The binder covers a patch of the target built around one helix face, where a phenylalanine and a methionine lie beside acidic glutamates, and reaches onto the neighbouring loops and helices. The target is an HTH_3 family transcriptional regulator from Flavobacteriaceae, possibly just one domain of it, and the binder is a 120-residue nanobody. All structures here are computed rather than measured, so every effect on binding is a prediction.

Target sequence: MGKFDKSSDVATDMIFKFIKDRMKEKQITQFELAEMIGINESTLIRNFKKETAMPLATYLKICGALELRPYLIPAEADKNYMQRMFFN

Starting nanobody: QVQLQESGGGLVQPGGSLRLSCAASGSISDMNILGWYRQDPGKGRELVALILKVGTTYYAGSVKGRFTISRDNAKNTVYLEMSSLKPEDTAVYYCNAIKRIGEHVREDFWGQGTQVTVSS

Co-folded model of the target and the binder:
Amino acid sequence: MGKFDKSSDVATDMIFKFIKDRMKEKQITQFELAEMIGINESTLIRNFKKETAMPLATYLKICGALELRPYLIPAEADKNYMQRMFFN
Amino acid sequence: QVQLQESGGGLVQPGGSLRLSCAASGSISDMNILGWYRQDPGKGRELVALILKVGTTYYAGSVKGRFTISRDNAKNTVYLEMSSLKPEDTAVYYCNAIKRIGEHVREDFWGQGTQVTVSS
Repeated sequence: MGKFDKSSDVATDMIFKFIKDRMKEKQITQFELAEMIGINESTLIRNFKKETAMPLATYLKICGALELRPYLIPAEADKNYMQRMFFN
Repeated sequence: QVQLQESGGGLVQPGGSLRLSCAASGSISDMNILGWYRQDPGKGRELVALILKVGTTYYAGSVKGRFTISRDNAKNTVYLEMSSLKPEDTAVYYCNAIKRIGEHVREDFWGQGTQVTVSS
């Protein structure tokens, strides 16, 4: 088990929960999301269950379909950095 | 078995508008997803717009803000309002309906397509 495996696993769970909450907010089912992004529903289900790794391209398409803008924020970021990232 | 028939295609100048209609031979109220796809000769079919059972719509980036998908369940008809048409919108447009009939079973219904040509 690599140095970052546990934190990656936890972060993935947090991201998937956010995505599923966003799907509920927009009333989009997994079946519908799969069609919007052009993949088989069974593939998406396995990705969400972490039975197979979700490709980065799939994650980005999900974000686009759900009108989410994924940003990377440095861990040392402060309030001013956050304002520049979200309000520019 | 549901049959879909598109109409409303034709030749239009750039900047023009067209309304496509898709008449279904049966109820569309139970369809999970209704949509429009388009295809250039020799290329793959691409998504244009979807309307979900709950009314949520989704558009390809290239048409967002210019095209509007809608449905009329009483008339069993799906529409695509196209405005500000560009030459790159030239394609055969296909109506699609998808019904989930089981956990891993779905039915896809496709129309025959209608040609849209945007040219001066």

Numbering runs sequentially along each chain and follows no antibody scheme. At the start, the binder's Asn32, Ile33, Ile98 and Arg100 gather around the target's Phe31, while its Leu50 and Tyr58 lie against the target's Met36. The binder's Arg100, Arg106 and Lys64 form salt bridges with the target's Glu41, Glu35 and Glu67, respectively. Each trial changes the binder and is compared with the best design so far.

With N32L+Y58S introduced, the predicted affinity of the binder for the target falls sharply. Asn32 in CDR1 had rested on the target's Phe31, and Tyr58 in CDR2 on its Met36 and Ala65. The variant has no reliable bound pose, so its new contacts are unknown. Serine is too short to cover what a tyrosine ring covers, which is a plausible cause, although the leucine may share the blame.

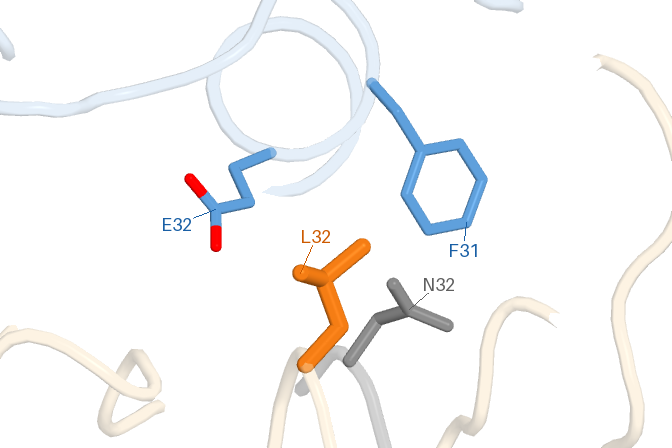
N32L near the target's Phe31 and Glu32, with the old side chain in gray, the new one in orange and target residues in blue. Only one of the repeated predictions is pictured each time, with dashes for its possible hydrogen bonds; the text goes by what most predictions agree on, which may be fewer bonds.

As for T56D+Y58M, the binder ends up binding worse in the model. Thr56 in CDR2 only grazed the target's Lys26, and an aspartate might in principle pair with that lysine, but no dependable complex emerges. Methionine keeps position 58 hydrophobic while replacing a flat, rigid ring with a flexible chain, which may sit less well on the target's Met36 and Ala65.

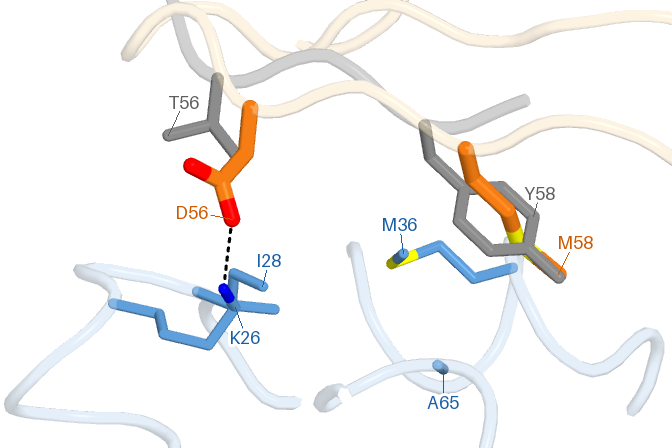
T56D and Y58M with the target's Lys26, Ile28, Met36 and Ala65.

The modelled interaction made by the T56Y+I98K variant loses strength against the best design so far. Ile98 in CDR3 had lain against the target's Phe31 and Glu35. Lysine brings a charge into that close-packed spot, while tyrosine adds bulk near the target's Lys26. The placement of the binder becomes uncertain, and either change could be responsible.

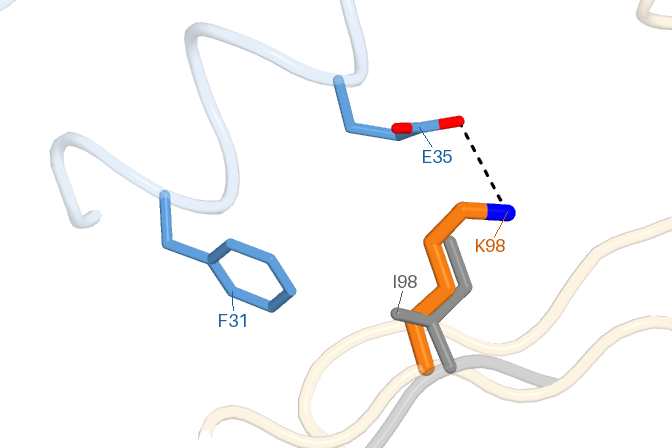
I98K beside the target's Phe31 and Glu35.

I33F+Y58V is expected to weaken binding. Ile33 in CDR1 sits at the centre of the patch, touching the target's Phe31, Glu32 and Glu35, where a phenyl ring may be too large. Valine at 58 may in turn be too small to span the target's Met36 and Ala65. Both ideas are inferences, since the variant finds no settled pose.

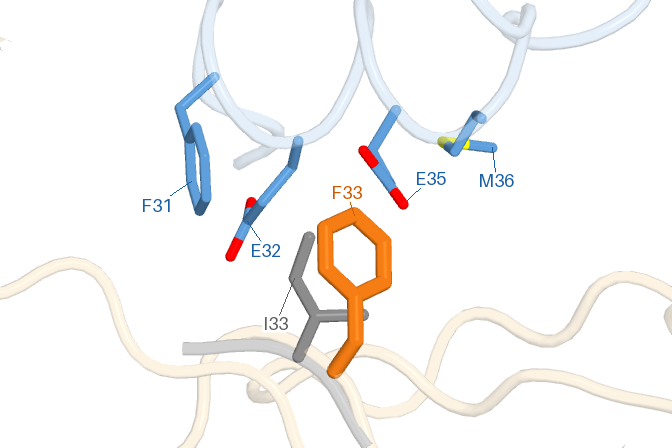
I33F among the target's Phe31, Glu32, Glu35 and Met36.

With I98S introduced alone, predicted affinity falls. The isoleucine had supplied nonpolar surface against the target's Phe31 and Glu35, and with the small, polar serine the complex is no longer modelled with confidence. In the starting design, at least, that packing seems to help hold the binder in place.

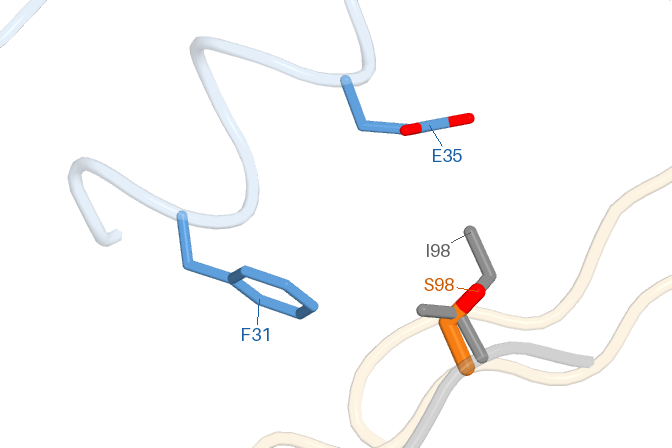
I98S next to the target's Phe31 and Glu35.

As for D30G, the binder is predicted to bind about as well as before. Neither aspartate nor glycine at this CDR1 position makes a lasting contact with the target, which fits the lack of effect. The change is not kept.

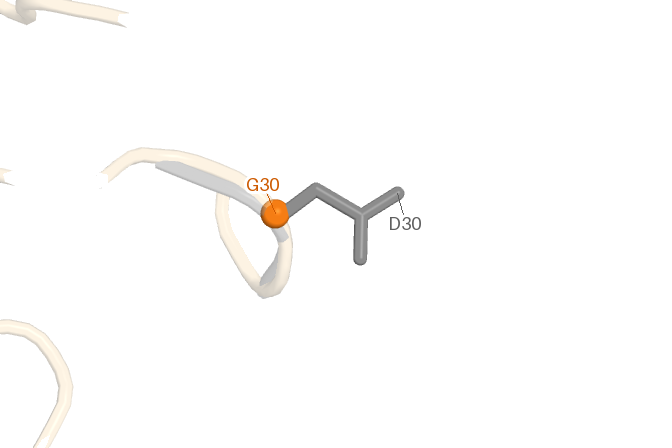
D30G, with no target residue near enough to be drawn.

The interaction made by the R100Y variant is computed to lose a great deal of strength. Arg100 in CDR3 does two jobs, lying against the target's Phe31 and forming a salt bridge with its Glu41. Tyrosine could offer a ring to the phenylalanine but has no positive charge for the glutamate, and no credible pose is found.

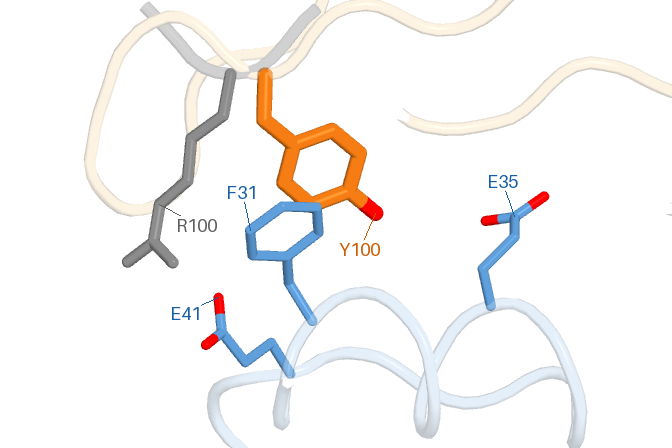
R100Y with the target's Phe31, Glu35 and Glu41.

L52Q+Y58W is expected to weaken binding severely. Leu52 in CDR2 had leaned on the target's Glu32, and Tyr58 on its Met36 and Ala65. Glutamine is longer and more polar than leucine, and tryptophan keeps an aromatic ring but enlarges it. Either might fit poorly, and without a trustworthy pose the cause stays open.

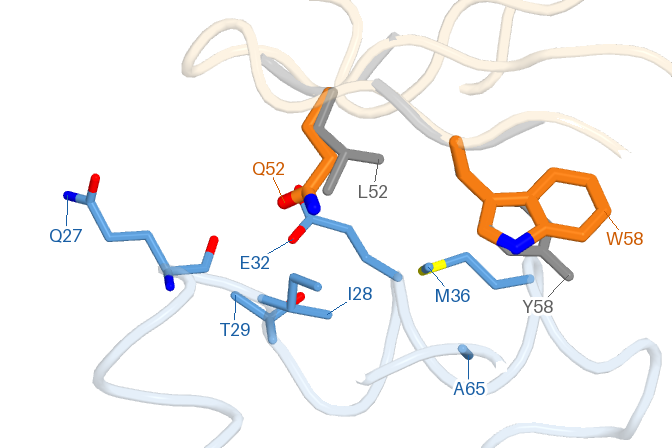
L52Q and Y58W, with the variant laid onto the earlier design's pose, near the target's Gln27, Glu32, Met36 and Ala65.

With Y58F+R100A introduced, modelled affinity drops, and the pose is again uncertain. Phenylalanine removes only the hydroxyl from the ring that meets the target's Met36 and Ala65. Alanine removes both the reach toward the target's Phe31 and the charge that paired with its Glu41. The alanine is the likelier culprit, but the two changes are not separated.

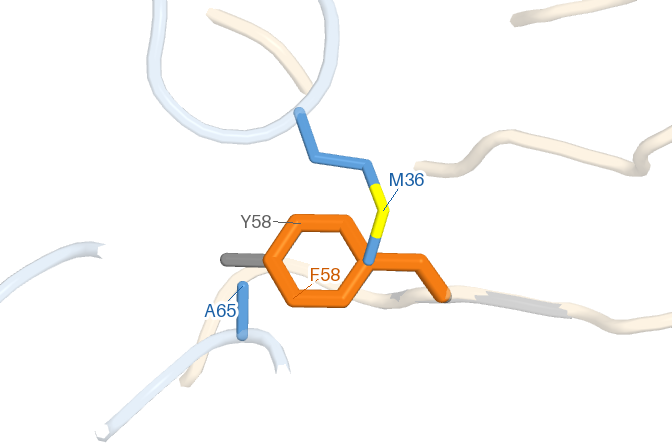
Y58F by the target's Met36 and Ala65.

As for N32V+I33L, the binder ends up binding far worse in the prediction, with no well-defined pose. Both original residues touched the target's Phe31, and Ile33 also met its Glu32 and Glu35. Valine removes a polar amide, while leucine moves the branch point of a side chain of equal size. Exact shape may matter more here than hydrophobicity.

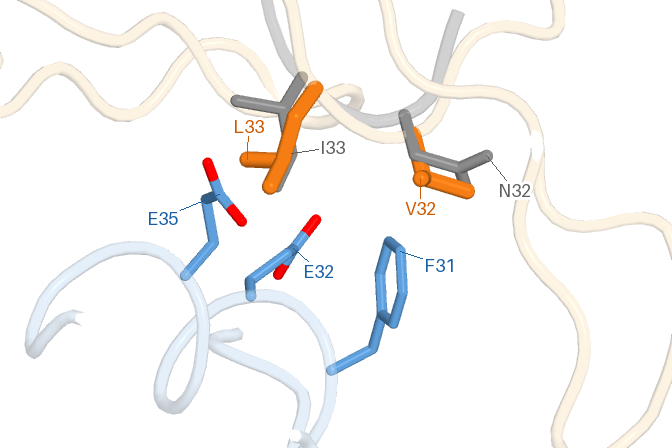
N32V and I33L facing the target's Phe31, Glu32 and Glu35.

The predicted interaction made by the R100I variant loses much of its strength. Isoleucine is short, branched and uncharged, so it cannot replace the salt bridge to the target's Glu41 and may not reach its Phe31 as arginine did. The binder has no convincing placement. As with tyrosine, nonpolar surface alone appears insufficient at this position.

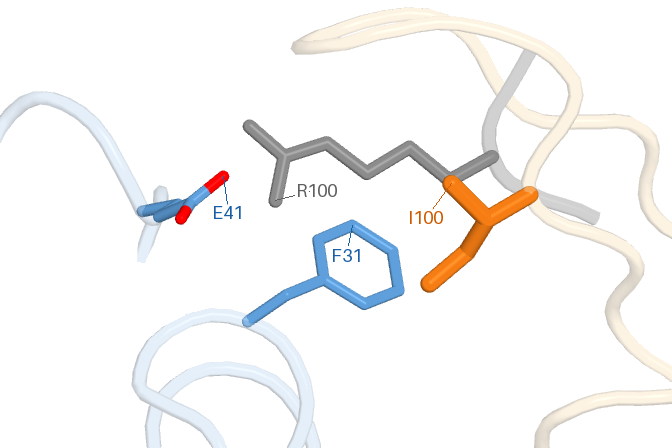
R100I with the target's Phe31 and Glu41.

V54S is expected to improve binding. Valine at this CDR2 position only brushes the target's Gln27, and serine does the same, so the contacts do not explain the gain. A small polar residue may simply suit this edge of the interface. The V54S variant becomes the best design so far.

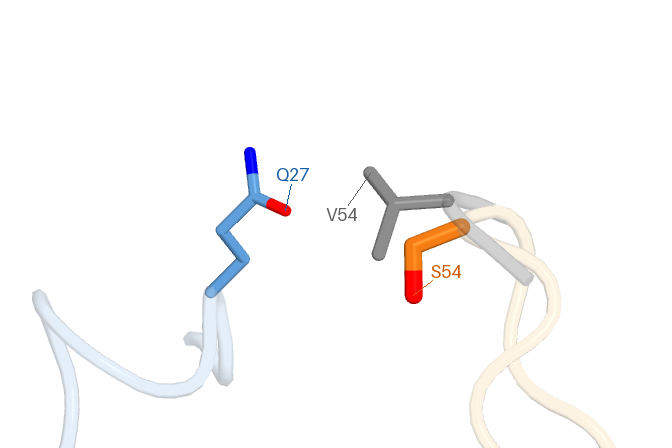
V54S near the target's Gln27.

With N32Q+R100K introduced, predicted affinity holds steady. Gln32 keeps the contact with the target's Phe31 and also reaches its Glu32, forming a hydrogen bond. Lys100 still lies on Phe31 but loses the salt bridge to the target's Glu41. The gain and loss may cancel, or a long, positively charged side chain may be enough at 100 even without the bridge. Neither change is kept.

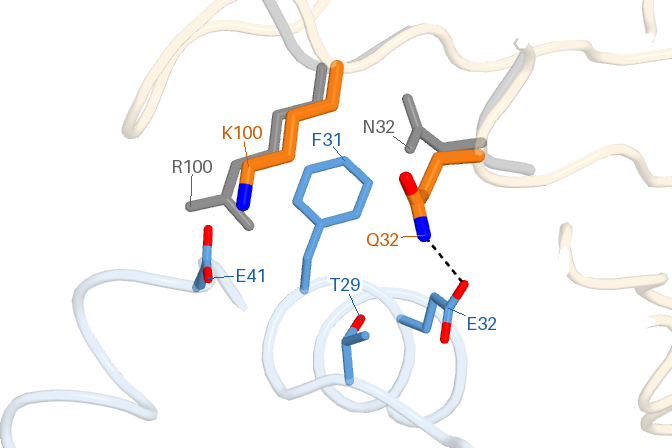
N32Q and R100K with the target's Phe31, Glu32 and Glu41.

As for L52N+G102N, the binder ends up binding better in the model. Where Leu52 merely rested on the target's Glu32, Asn52 keeps that contact and adds hydrogen bonds to Glu32 and to the backbone of the target's Gln27. The rest of the loop engages too: Ser54 now sits against Gln27, and Thr56 hydrogen-bonds to the backbone of the target's Lys26 and touches its Ile28. Asn102 in CDR3 just grazes the target's Glu41, where glycine made no steady contact. The contacts point to Asn52 as the main contributor, though it is not tested alone. Both changes are carried forward.

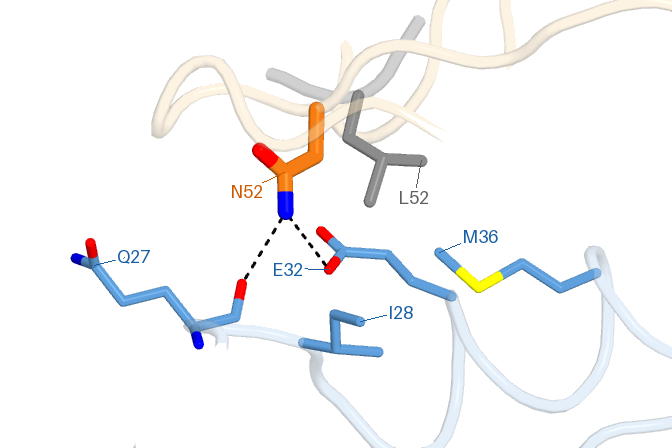
L52N among the target's Gln27, Ile28, Glu32 and Met36.

The interaction made by the Y58K variant is predicted to be far weaker than that of the best design so far. Lysine still touches the target's Met36 but gives up its Ala65, and the whole binder shifts. The binder's Ile33 leaves the target's Phe31, its Leu50 leaves Met36, and its framework Tyr37 loses a hydrogen bond to the target's Glu35. This single change suggests that the Tyr58 ring helps set the position of the entire interface.

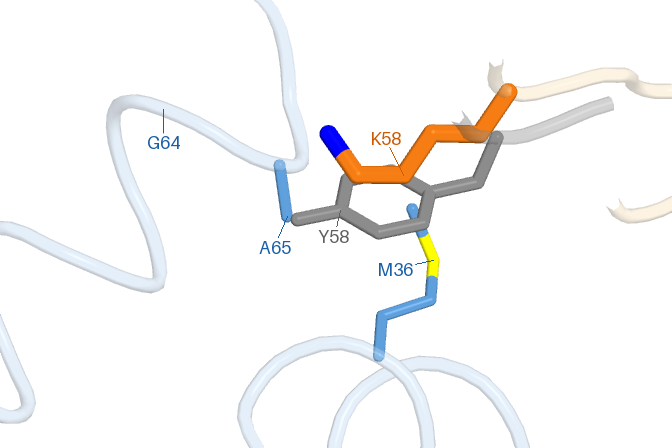
Y58K with the target's Met36, Gly64 and Ala65.

S54P+I98S is expected to improve binding. Pro54 lies against the target's Gln27 as serine did, and its ring may stiffen CDR2 in a useful shape. Ser98 keeps the contact with the target's Phe31 but lacks isoleucine's contact with Glu35. I98S alone was unfavorable in the starting design, so either the proline outweighs its cost or the better anchored CDR2 changes what position 98 needs to do. The contacts do not settle this. Both changes are carried forward.

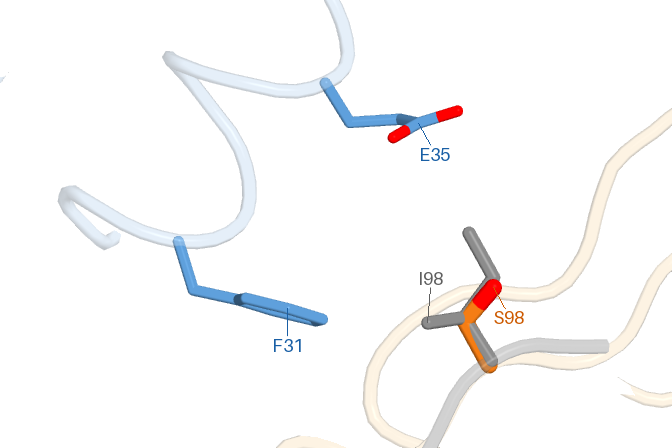
I98S alongside the target's Phe31 and Glu35.

With R100P introduced, computed affinity falls steeply. Arginine had been lying against the target's Phe31 and Glu41 and pairing its charge with the latter. Proline has neither the length nor the charge, and it may also distort CDR3. No reliable pose remains, so even the improved design seems to depend on this side chain.

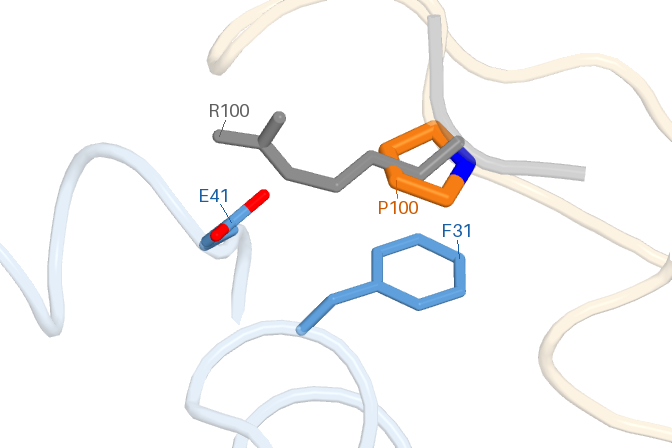
R100P near the target's Phe31 and Glu41.

As for N32A+E103F, the binder is predicted to bind much worse. Ala32 still touches the target's Phe31, as asparagine did. In CDR3, Phe103 keeps glutamate's contact with the target's Ile45 and adds one with its Ser42, while the binder's framework Leu47 loses touch with the target's Met36. The bulky ring may tilt the binder, or alanine may fill its place poorly, but these modest contact differences do not explain so large a drop.

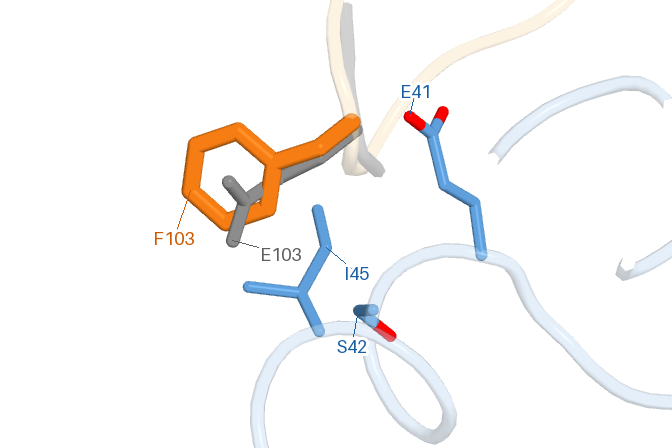
E103F by the target's Glu41, Ser42 and Ile45.

The modelled interaction made by the L50Y+Y58T variant loses a great deal of strength. In CDR2, Tyr50 keeps leucine's contacts with the target's Glu35 and Met36 and adds a hydrogen bond to the Glu35 backbone. Thr58, however, only skims the target's Ile28, Met36 and Ala65. The binder's Ile33 trades Phe31 and Glu35 for Met36, and its Tyr37 loses the hydrogen bond to Glu35. New contacts from CDR3, including a backbone hydrogen bond between Glu103 and the target's Ser42, evidently do not compensate. The losses resemble those with Y58K, which points to the missing ring, although Tyr50 may contribute.

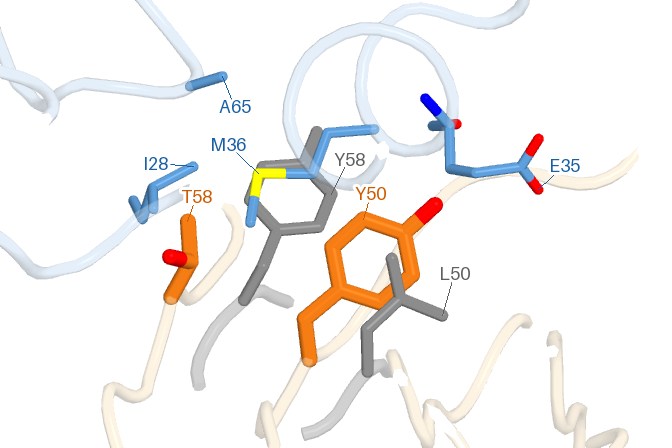
L50Y and Y58T with the target's Ile28, Glu35, Met36 and Ala65.

The best design overall carries L52N+V54P+I98S+G102N. It is predicted to bind far better than the starting nanobody, and its interface is modelled with confidence.

Final sequence: QVQLQESGGGLVQPGGSLRLSCAASGSISDMNILGWYRQDPGKGRELVALINKPGTTYYAGSVKGRFTISRDNAKNTVYLEMSSLKPEDTAVYYCNASKRINEHVREDFWGQGTQVTVSS

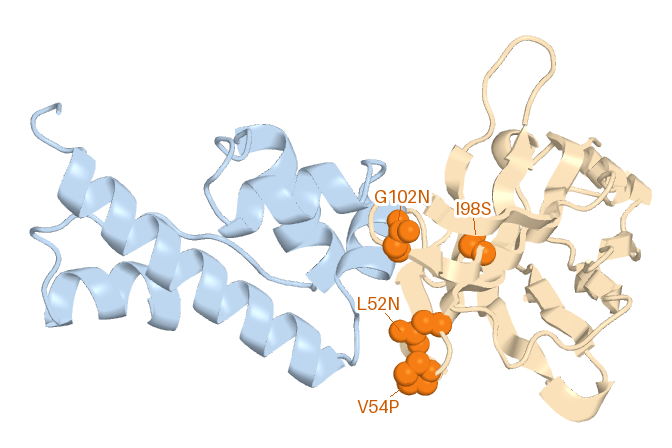
The whole final complex, with the target in pale blue, the binder in pale orange and the side chains that differ from the start as orange spheres.

The predictions favor a binder that surrounds the target's Phe31 and Met36 while answering the nearby glutamates with polar or positive groups. On the binder, that means Ile33 and an amide at 32 against Phe31, with Leu47, Leu50 and the ring of Tyr58 over Met36. Position 100 favors a long, positively charged side chain: arginine reaches both Phe31 and Glu41, and lysine is tolerated alongside Gln32. Tyr37 and Arg106 hold the target's Glu35 and Lys64 pairs with its Glu67, though none of these binder residues is varied.

The predicted room for improvement lies mainly in CDR2, facing the target's Lys26 to Glu32. There the favored design has a short hydrogen-bonding amide at 52, proline at 54 (where serine also improves on valine) and Thr56 reaching the target's backbone. Serine at 98 appears acceptable only in that setting. The predictions argue against uncharged residues at 100 and against replacing Tyr58, and, less firmly because those changes come in pairs, against reshaping Ile33 or putting nonpolar residues at 32. Added contacts seem to be worth little when the central packing on Phe31 and Met36 is disturbed.